The target is single-stranded DNA-binding protein from Enterobacterales.

Target sequence: MTAHIAAHGRLVSDVQSKATTNGNSMALARMAVSLPCHAADDGQSTFWLAVTAFGKQADFLAKHGKGDLISVSGSMNISQWTGQDGQVNTGYQVLADSVISAKTVRSGGSRRQ

Starting nanobody (VHH), numbered sequentially rather than by an antibody scheme: EVQLVESGGGLVQPGGSLRLSCAASGFTFSSYNMSWVRQAPGKGLEWVAVIFKPRNFTDYVDSVKGRFTISRDNAKKSLYLQMNSLRAEDTAVYYCARIVFFVIFGSLDGIDVRGQGTLVTVSS

Every structure and outcome here reflects how a prediction model sees the interface, and none is a laboratory measurement.

The first design, p.Val103Tyr in CDR3, is far less likely to bind than the starting nanobody, by the model. Val103 rests against the target's Ala50, and with tyrosine the model cannot place the binder reliably. A large phenolic ring probably does not fit where the compact valine sits. The starting design remains the incumbent, the best so far and the base for the next mutation.

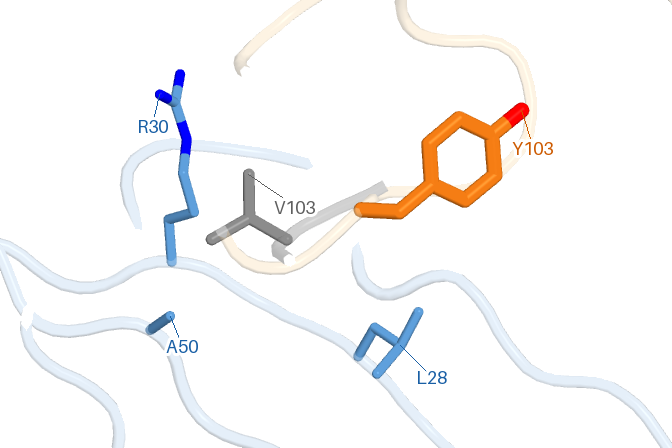
p.Val103Tyr near target Leu28, Arg30 and Ala50, with the old side chain in gray, the new one in orange and target residues in blue. Dashes in these pictures mark polar contacts in a single prediction; the text goes by what most predictions agree on, which may be fewer bonds.

In CDR2, p.Phe52Leu is predicted to bind more weakly. The binder's Phe52 lies against target Met26, while the leucine design has no dependable pose. Leucine is still hydrophobic, so what is missed may be the reach and flat face of the ring, a good partner for methionine.

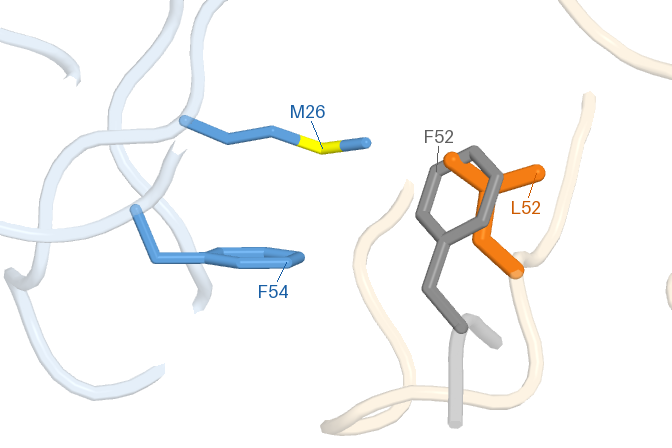
p.Phe52Leu beside target Met26 and Phe54.

With p.Pro54Ile/p.Val100Gly, predicted binding is reduced. In the incumbent, Pro54 of CDR2 touches target Phe54 and Leu95, while Val100 of CDR3 touches target Ser79 and Trp81 and makes a backbone hydrogen bond to Ser79. The new complex is too uncertain to read. Removing a proline and adding a glycine could loosen both loops, but the two effects cannot be separated.

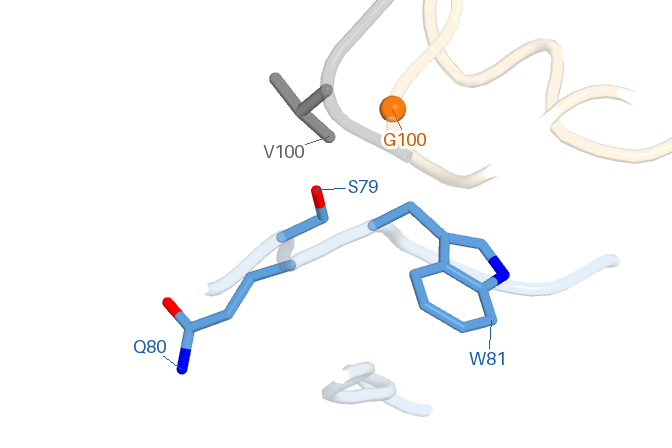
The p.Val100Gly site with target Ser79, Gln80 and Trp81.

The CDR3 mutation p.Phe101Leu is predicted to be strongly deleterious. Phe101 spans target Ala50, Trp81, Gly91, Tyr92 and Gln93, and the model settles on no clear binding mode with leucine. A shorter, branched side chain probably cannot cover this broad patch as a ring does.

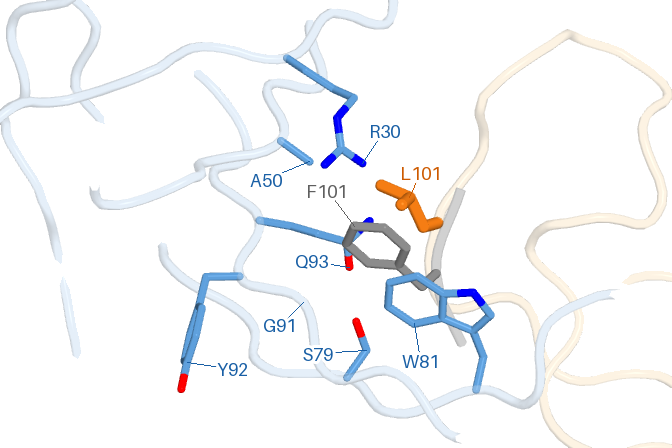
p.Phe101Leu among target residues including Ala50, Trp81, Gly91 and Gln93.

The p.Gly110Ile design is expected to be a much weaker binder. Gly110 in CDR3 only grazes target Trp81, yet isoleucine leaves the placement of the binder in doubt. Such a light contact hardly explains the loss. There may be no room for a side chain, or the loop may need a backbone shape that glycine adopts easily.

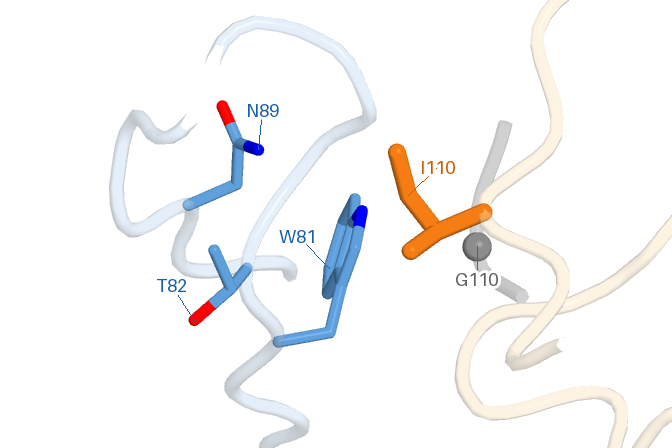
p.Gly110Ile laid onto the earlier design's pose, near target Trp81, Thr82 and Asn89.

For p.Ile104Pro/p.Gly110Leu, predicted binding is sharply reduced. The incumbent's Ile104 lies against target Gln16 and its Gly110 skims Trp81, but the variant yields no trustworthy complex. Proline may distort CDR3, although the previous design suggests that bulk at position 110 could be enough by itself.

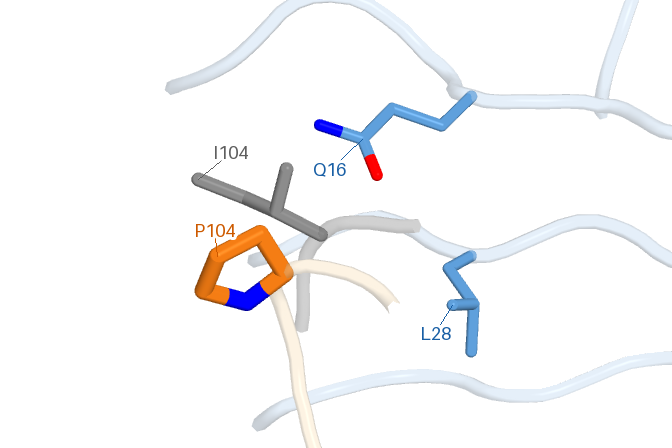
The p.Ile104Pro site with target Gln16 and Leu28.

The p.Phe102Ile/p.Ile104Glu design is predicted to bind more tightly and becomes the incumbent. Both CDR3 positions keep their target partners, Leu28 for position 102 and Gln16 for position 104, so the contacts do not explain the gain. Isoleucine may nest better against leucine, or glutamate may suit the polar glutamine better than a hydrocarbon does. Neither mutation can be credited alone.

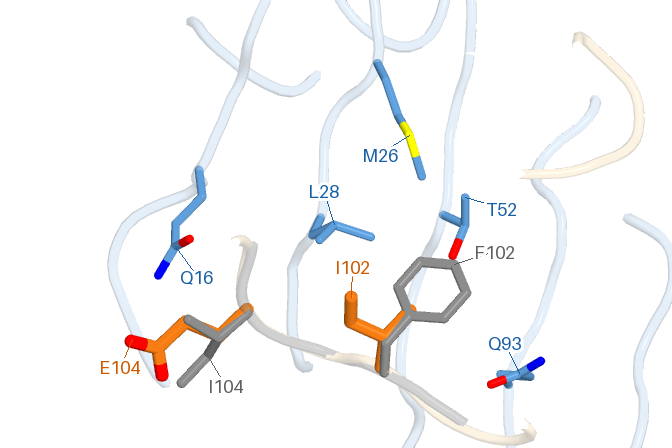
p.Phe102Ile/p.Ile104Glu with target Gln16, Met26, Leu28, Thr52 and Gln93.

On this background, p.Phe101Met is less likely to bind, by the model. The binder's phenylalanine reaches target Ala50, Ser79, Trp81, Gly91, Tyr92 and Gln93, whereas methionine retains only Trp81 and Gly91. Framework Lys65 is no longer close to the like charge of target Lys18, but any relief seems too small to offset the lost packing.

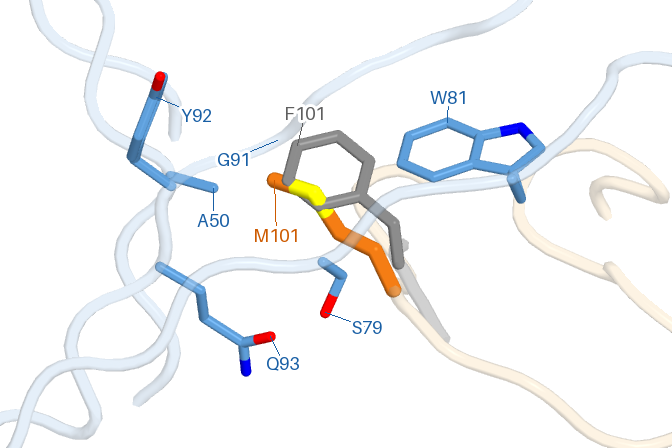
p.Phe101Met facing target Ala50, Ser79, Trp81, Gly91, Tyr92 and Gln93.

Predicted binding is essentially unchanged by p.Ile102Met. Methionine takes over isoleucine's contact with target Leu28, and the binder's Phe57 loses touch with target Ser25 at no evident cost. Branched and unbranched hydrophobic side chains appear to serve equally here, and the incumbent keeps Ile102.

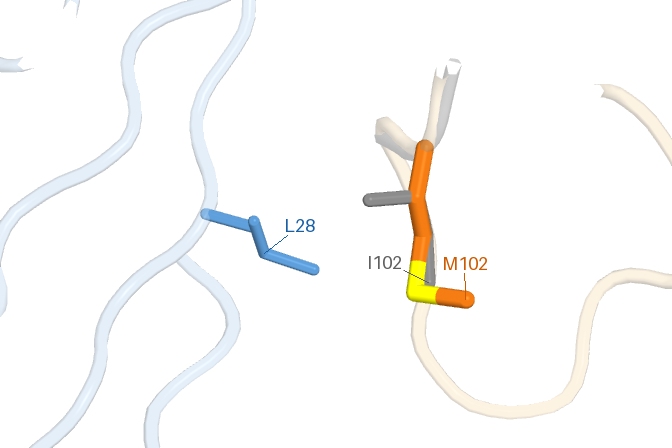
p.Ile102Met next to target Leu28.

The p.Phe52Asp design is predicted to bind far more weakly. It replaces the ring that meets target Met26 with a short, charged side chain, and no convincing pose results. The loss exceeds that with leucine, plausibly because aspartate both gives up hydrophobic contact and brings a carboxylate to a nonpolar surface.

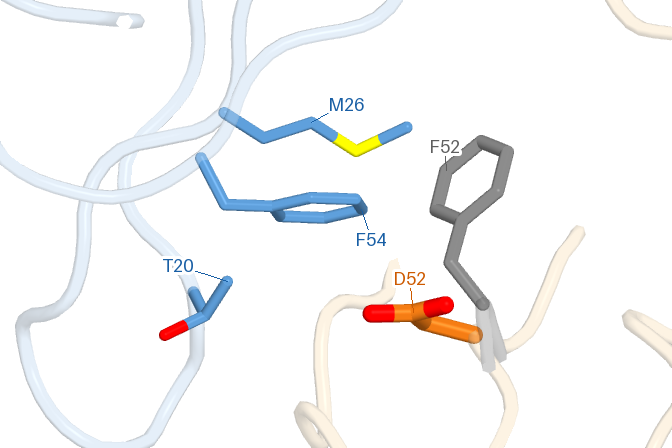
p.Phe52Asp near target Thr20, Met26 and Phe54.

The mutation p.Ile102Gln is predicted to be neutral and is not carried forward. Where isoleucine sits firmly against target Leu28, glutamine merely brushes Leu28 and Gln93. Close hydrophobic packing at this position therefore seems dispensable.

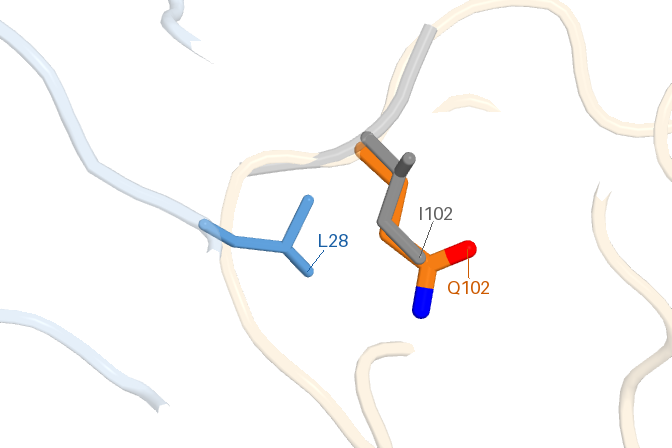
p.Ile102Gln alongside target Leu28.

Combining two ring changes, p.Phe101His/p.Phe105Tyr is expected to be a much weaker binder. In the incumbent, Phe101 covers the patch around target Trp81, while Phe105 contacts target Gln16, Ser17, Lys18, Met26 and Leu28 and makes a backbone hydrogen bond to Gln16. The variant cannot be placed with confidence. Both mutations add polar groups that may be costly to bury, and either could be responsible.

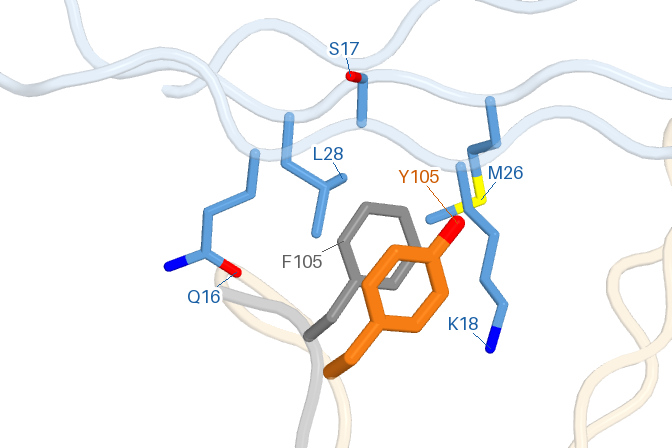
The p.Phe105Tyr site with target Gln16, Ser17, Lys18, Met26 and Leu28.

With p.Glu104Ser, predicted binding is improved, and this design takes over as the incumbent. Glutamate leans on target Gln16, whereas serine only skims Gln16 and Leu28. The binder's Ile102 gains a backbone hydrogen bond to target Gln93, and its Phe105 loses the one to Gln16. Since serine touches so little, the benefit may come from letting CDR3 settle differently against the target's strands.

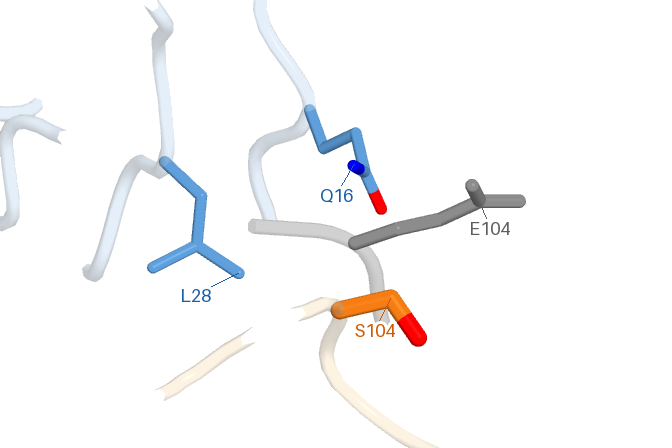
p.Glu104Ser beside target Gln16 and Leu28.

The pair p.Pro54Thr/p.Ile102Glu is predicted to be strongly deleterious. The binder's Thr54 keeps only a faint contact with target Phe54 and none with Leu95. Its Glu102 hardly reaches target Leu28 and lacks the backbone bond to Gln93. Nearby, binder Val100 and Phe101 lose packing against Ser79 and Gln93, respectively. New backbone bonds from binder Phe105 and Asp109 to target Gln16 and Trp81 do not make up the difference. The lost proline, the charge beside a leucine, or both may be to blame.

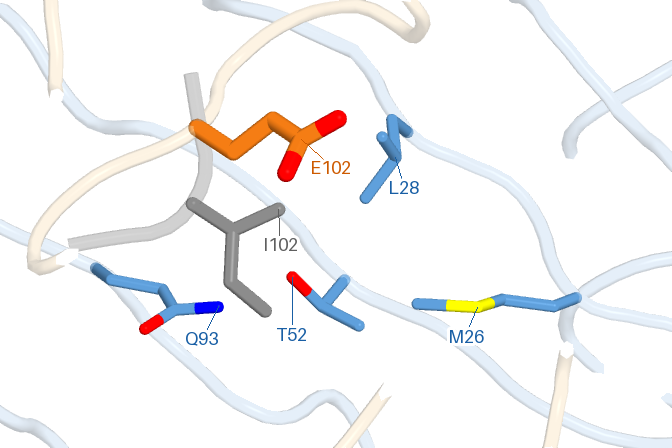
The p.Ile102Glu site with target Met26, Leu28, Thr52 and Gln93.

By the model, the CDR2 design p.Arg55Ile/p.Asp59Ser is less likely to bind. Isoleucine keeps arginine's contact with target Phe54 and adds Asn24, but serine gives up aspartate's salt bridge to target Lys18 and scarcely reaches it. Binder Pro54 and Phe57 lose their contacts with target Leu95 and Ser25, respectively, and CDR3 trades its backbone bond to Gln93 at Ile102 for one to Gln16 at Phe105. The missing salt bridge is a plausible cause, though no design isolates it.

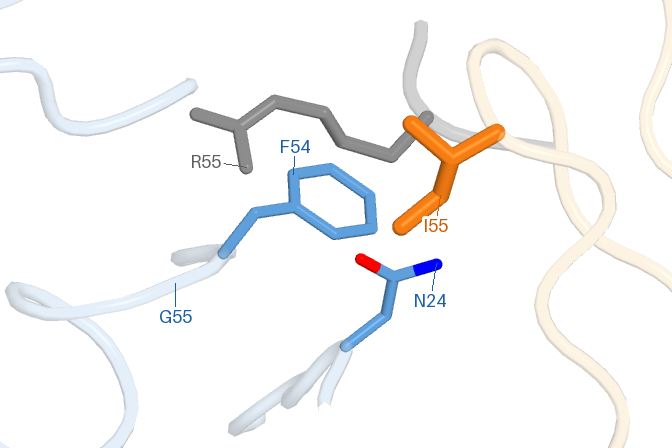
The p.Arg55Ile site with target Asn24, Phe54 and Gly55.

Also in CDR2, p.Lys53Tyr is expected to give a stronger binder, and it joins the incumbent. Lysine lightly touches target Phe54, and tyrosine lightly touches both Phe54 and Leu95. The neighboring binder residue Phe52 now packs against target Phe54 as well. An aromatic ring may suit this hydrophobic patch better than a charge does, and may help indirectly by seating the loop.

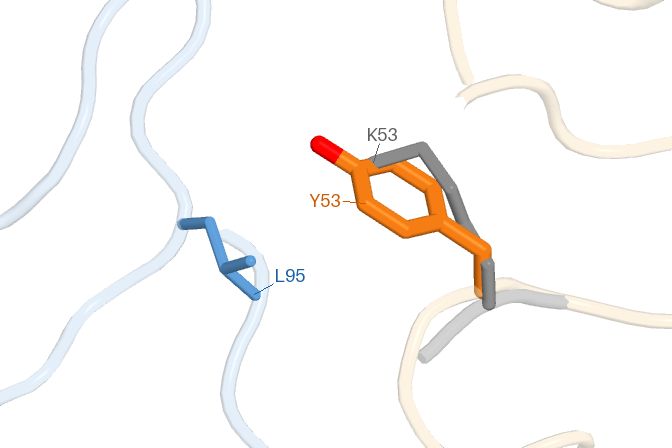
p.Lys53Tyr near target Leu95.

Predicted binding is greatly reduced by p.Phe101Val. In the current incumbent the ring contacts target Arg30, Ala50, Trp81, Gly91 and Gln93, of which valine reaches only Trp81. The backbone bonds from binder Val100 and Ile102 to Gln93 disappear, as does the hydrogen bond from binder Asp109 to Trp81. This suggests that Phe101 also holds the surrounding loop in place.

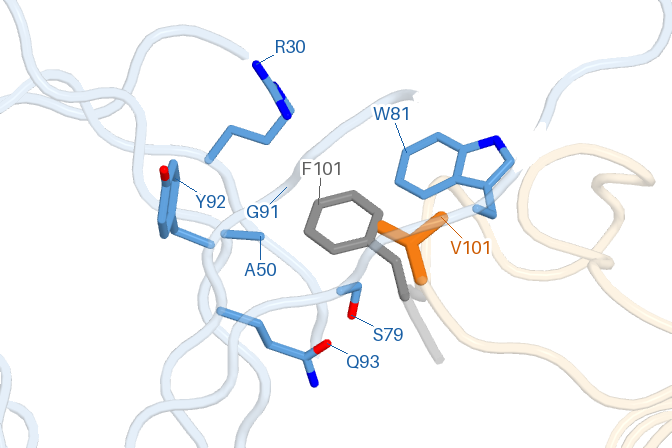
p.Phe101Val among target residues including Arg30, Ala50, Trp81 and Gln93.

The p.Arg55Gly/p.Phe101Trp design is predicted to bind far more weakly. Glycine exchanges arginine's packing against target Phe54 for a backbone bond to Asn24. Tryptophan keeps target Ala50, Trp81 and Gly91 but meets Ser79 and Tyr92 in place of Arg30 and Gln93. The binder also loses packing from Pro54 to Leu95 and from Ile102 to Leu28, along with Val100's bond to Gln93, although its Val103 reaches Arg30 and its Phe105 regains the bond to Gln16. The larger ring may displace CDR3, or glycine may slacken CDR2, and their shares are unknown.

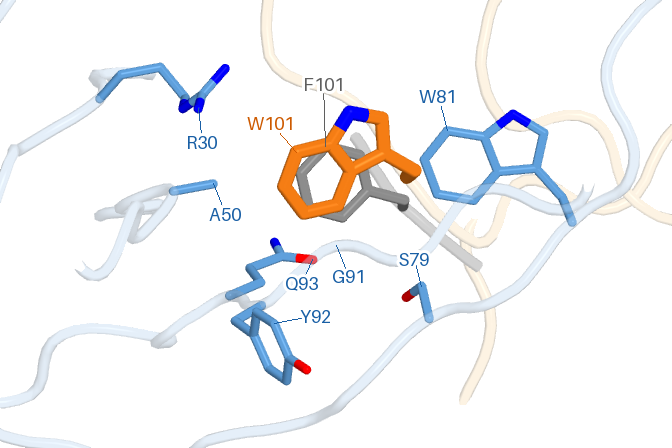
The p.Phe101Trp site with target residues including Arg30, Ser79, Trp81, Tyr92 and Gln93.

The best design overall is p.Lys53Tyr/p.Phe102Ile/p.Ile104Ser relative to the start. It is expected to be a much stronger binder than the starting nanobody, and its interface is modelled with confidence.

Its sequence is: EVQLVESGGGLVQPGGSLRLSCAASGFTFSSYNMSWVRQAPGKGLEWVAVIFYPRNFTDYVDSVKGRFTISRDNAKKSLYLQMNSLRAEDTAVYYCARIVFIVSFGSLDGIDVRGQGTLVTVSS

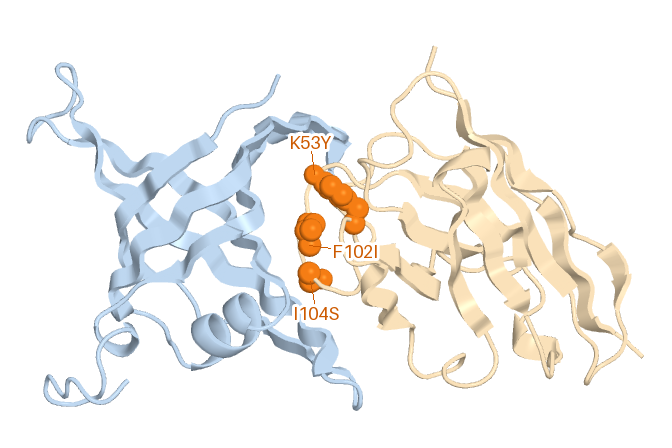
The whole final complex, with the target in pale blue, the binder in pale orange and the side chains that differ from the start as orange spheres.

Against this target, the predictions favor a binder that lays aromatic and other hydrophobic side chains across the strands. In CDR3 the clearest preference is for phenylalanine at 101, against target Ala50, Trp81, Gly91 and Gln93, where leucine, methionine and valine each fall short. Binder Val100 and Ile102 flank it with backbone hydrogen bonds, and Phe105 covers target Gln16 to Lys18, Met26 and Leu28, though Val100 and Phe105 are never changed alone. Position 102 accepts isoleucine, methionine or glutamine, and position 104 does better with a small serine than with glutamate.

In CDR2, the predictions favor phenylalanine at 52 against target Met26 and Phe54, with tyrosine rather than lysine at 53. On the weaker evidence of paired mutations, they also support keeping the binder's Pro54 and Arg55, and the salt bridge from its Asp59 to target Lys18. They disfavor leucine and especially aspartate at binder position 52, a large ring in place of Val103, and a bulky side chain in place of Gly110.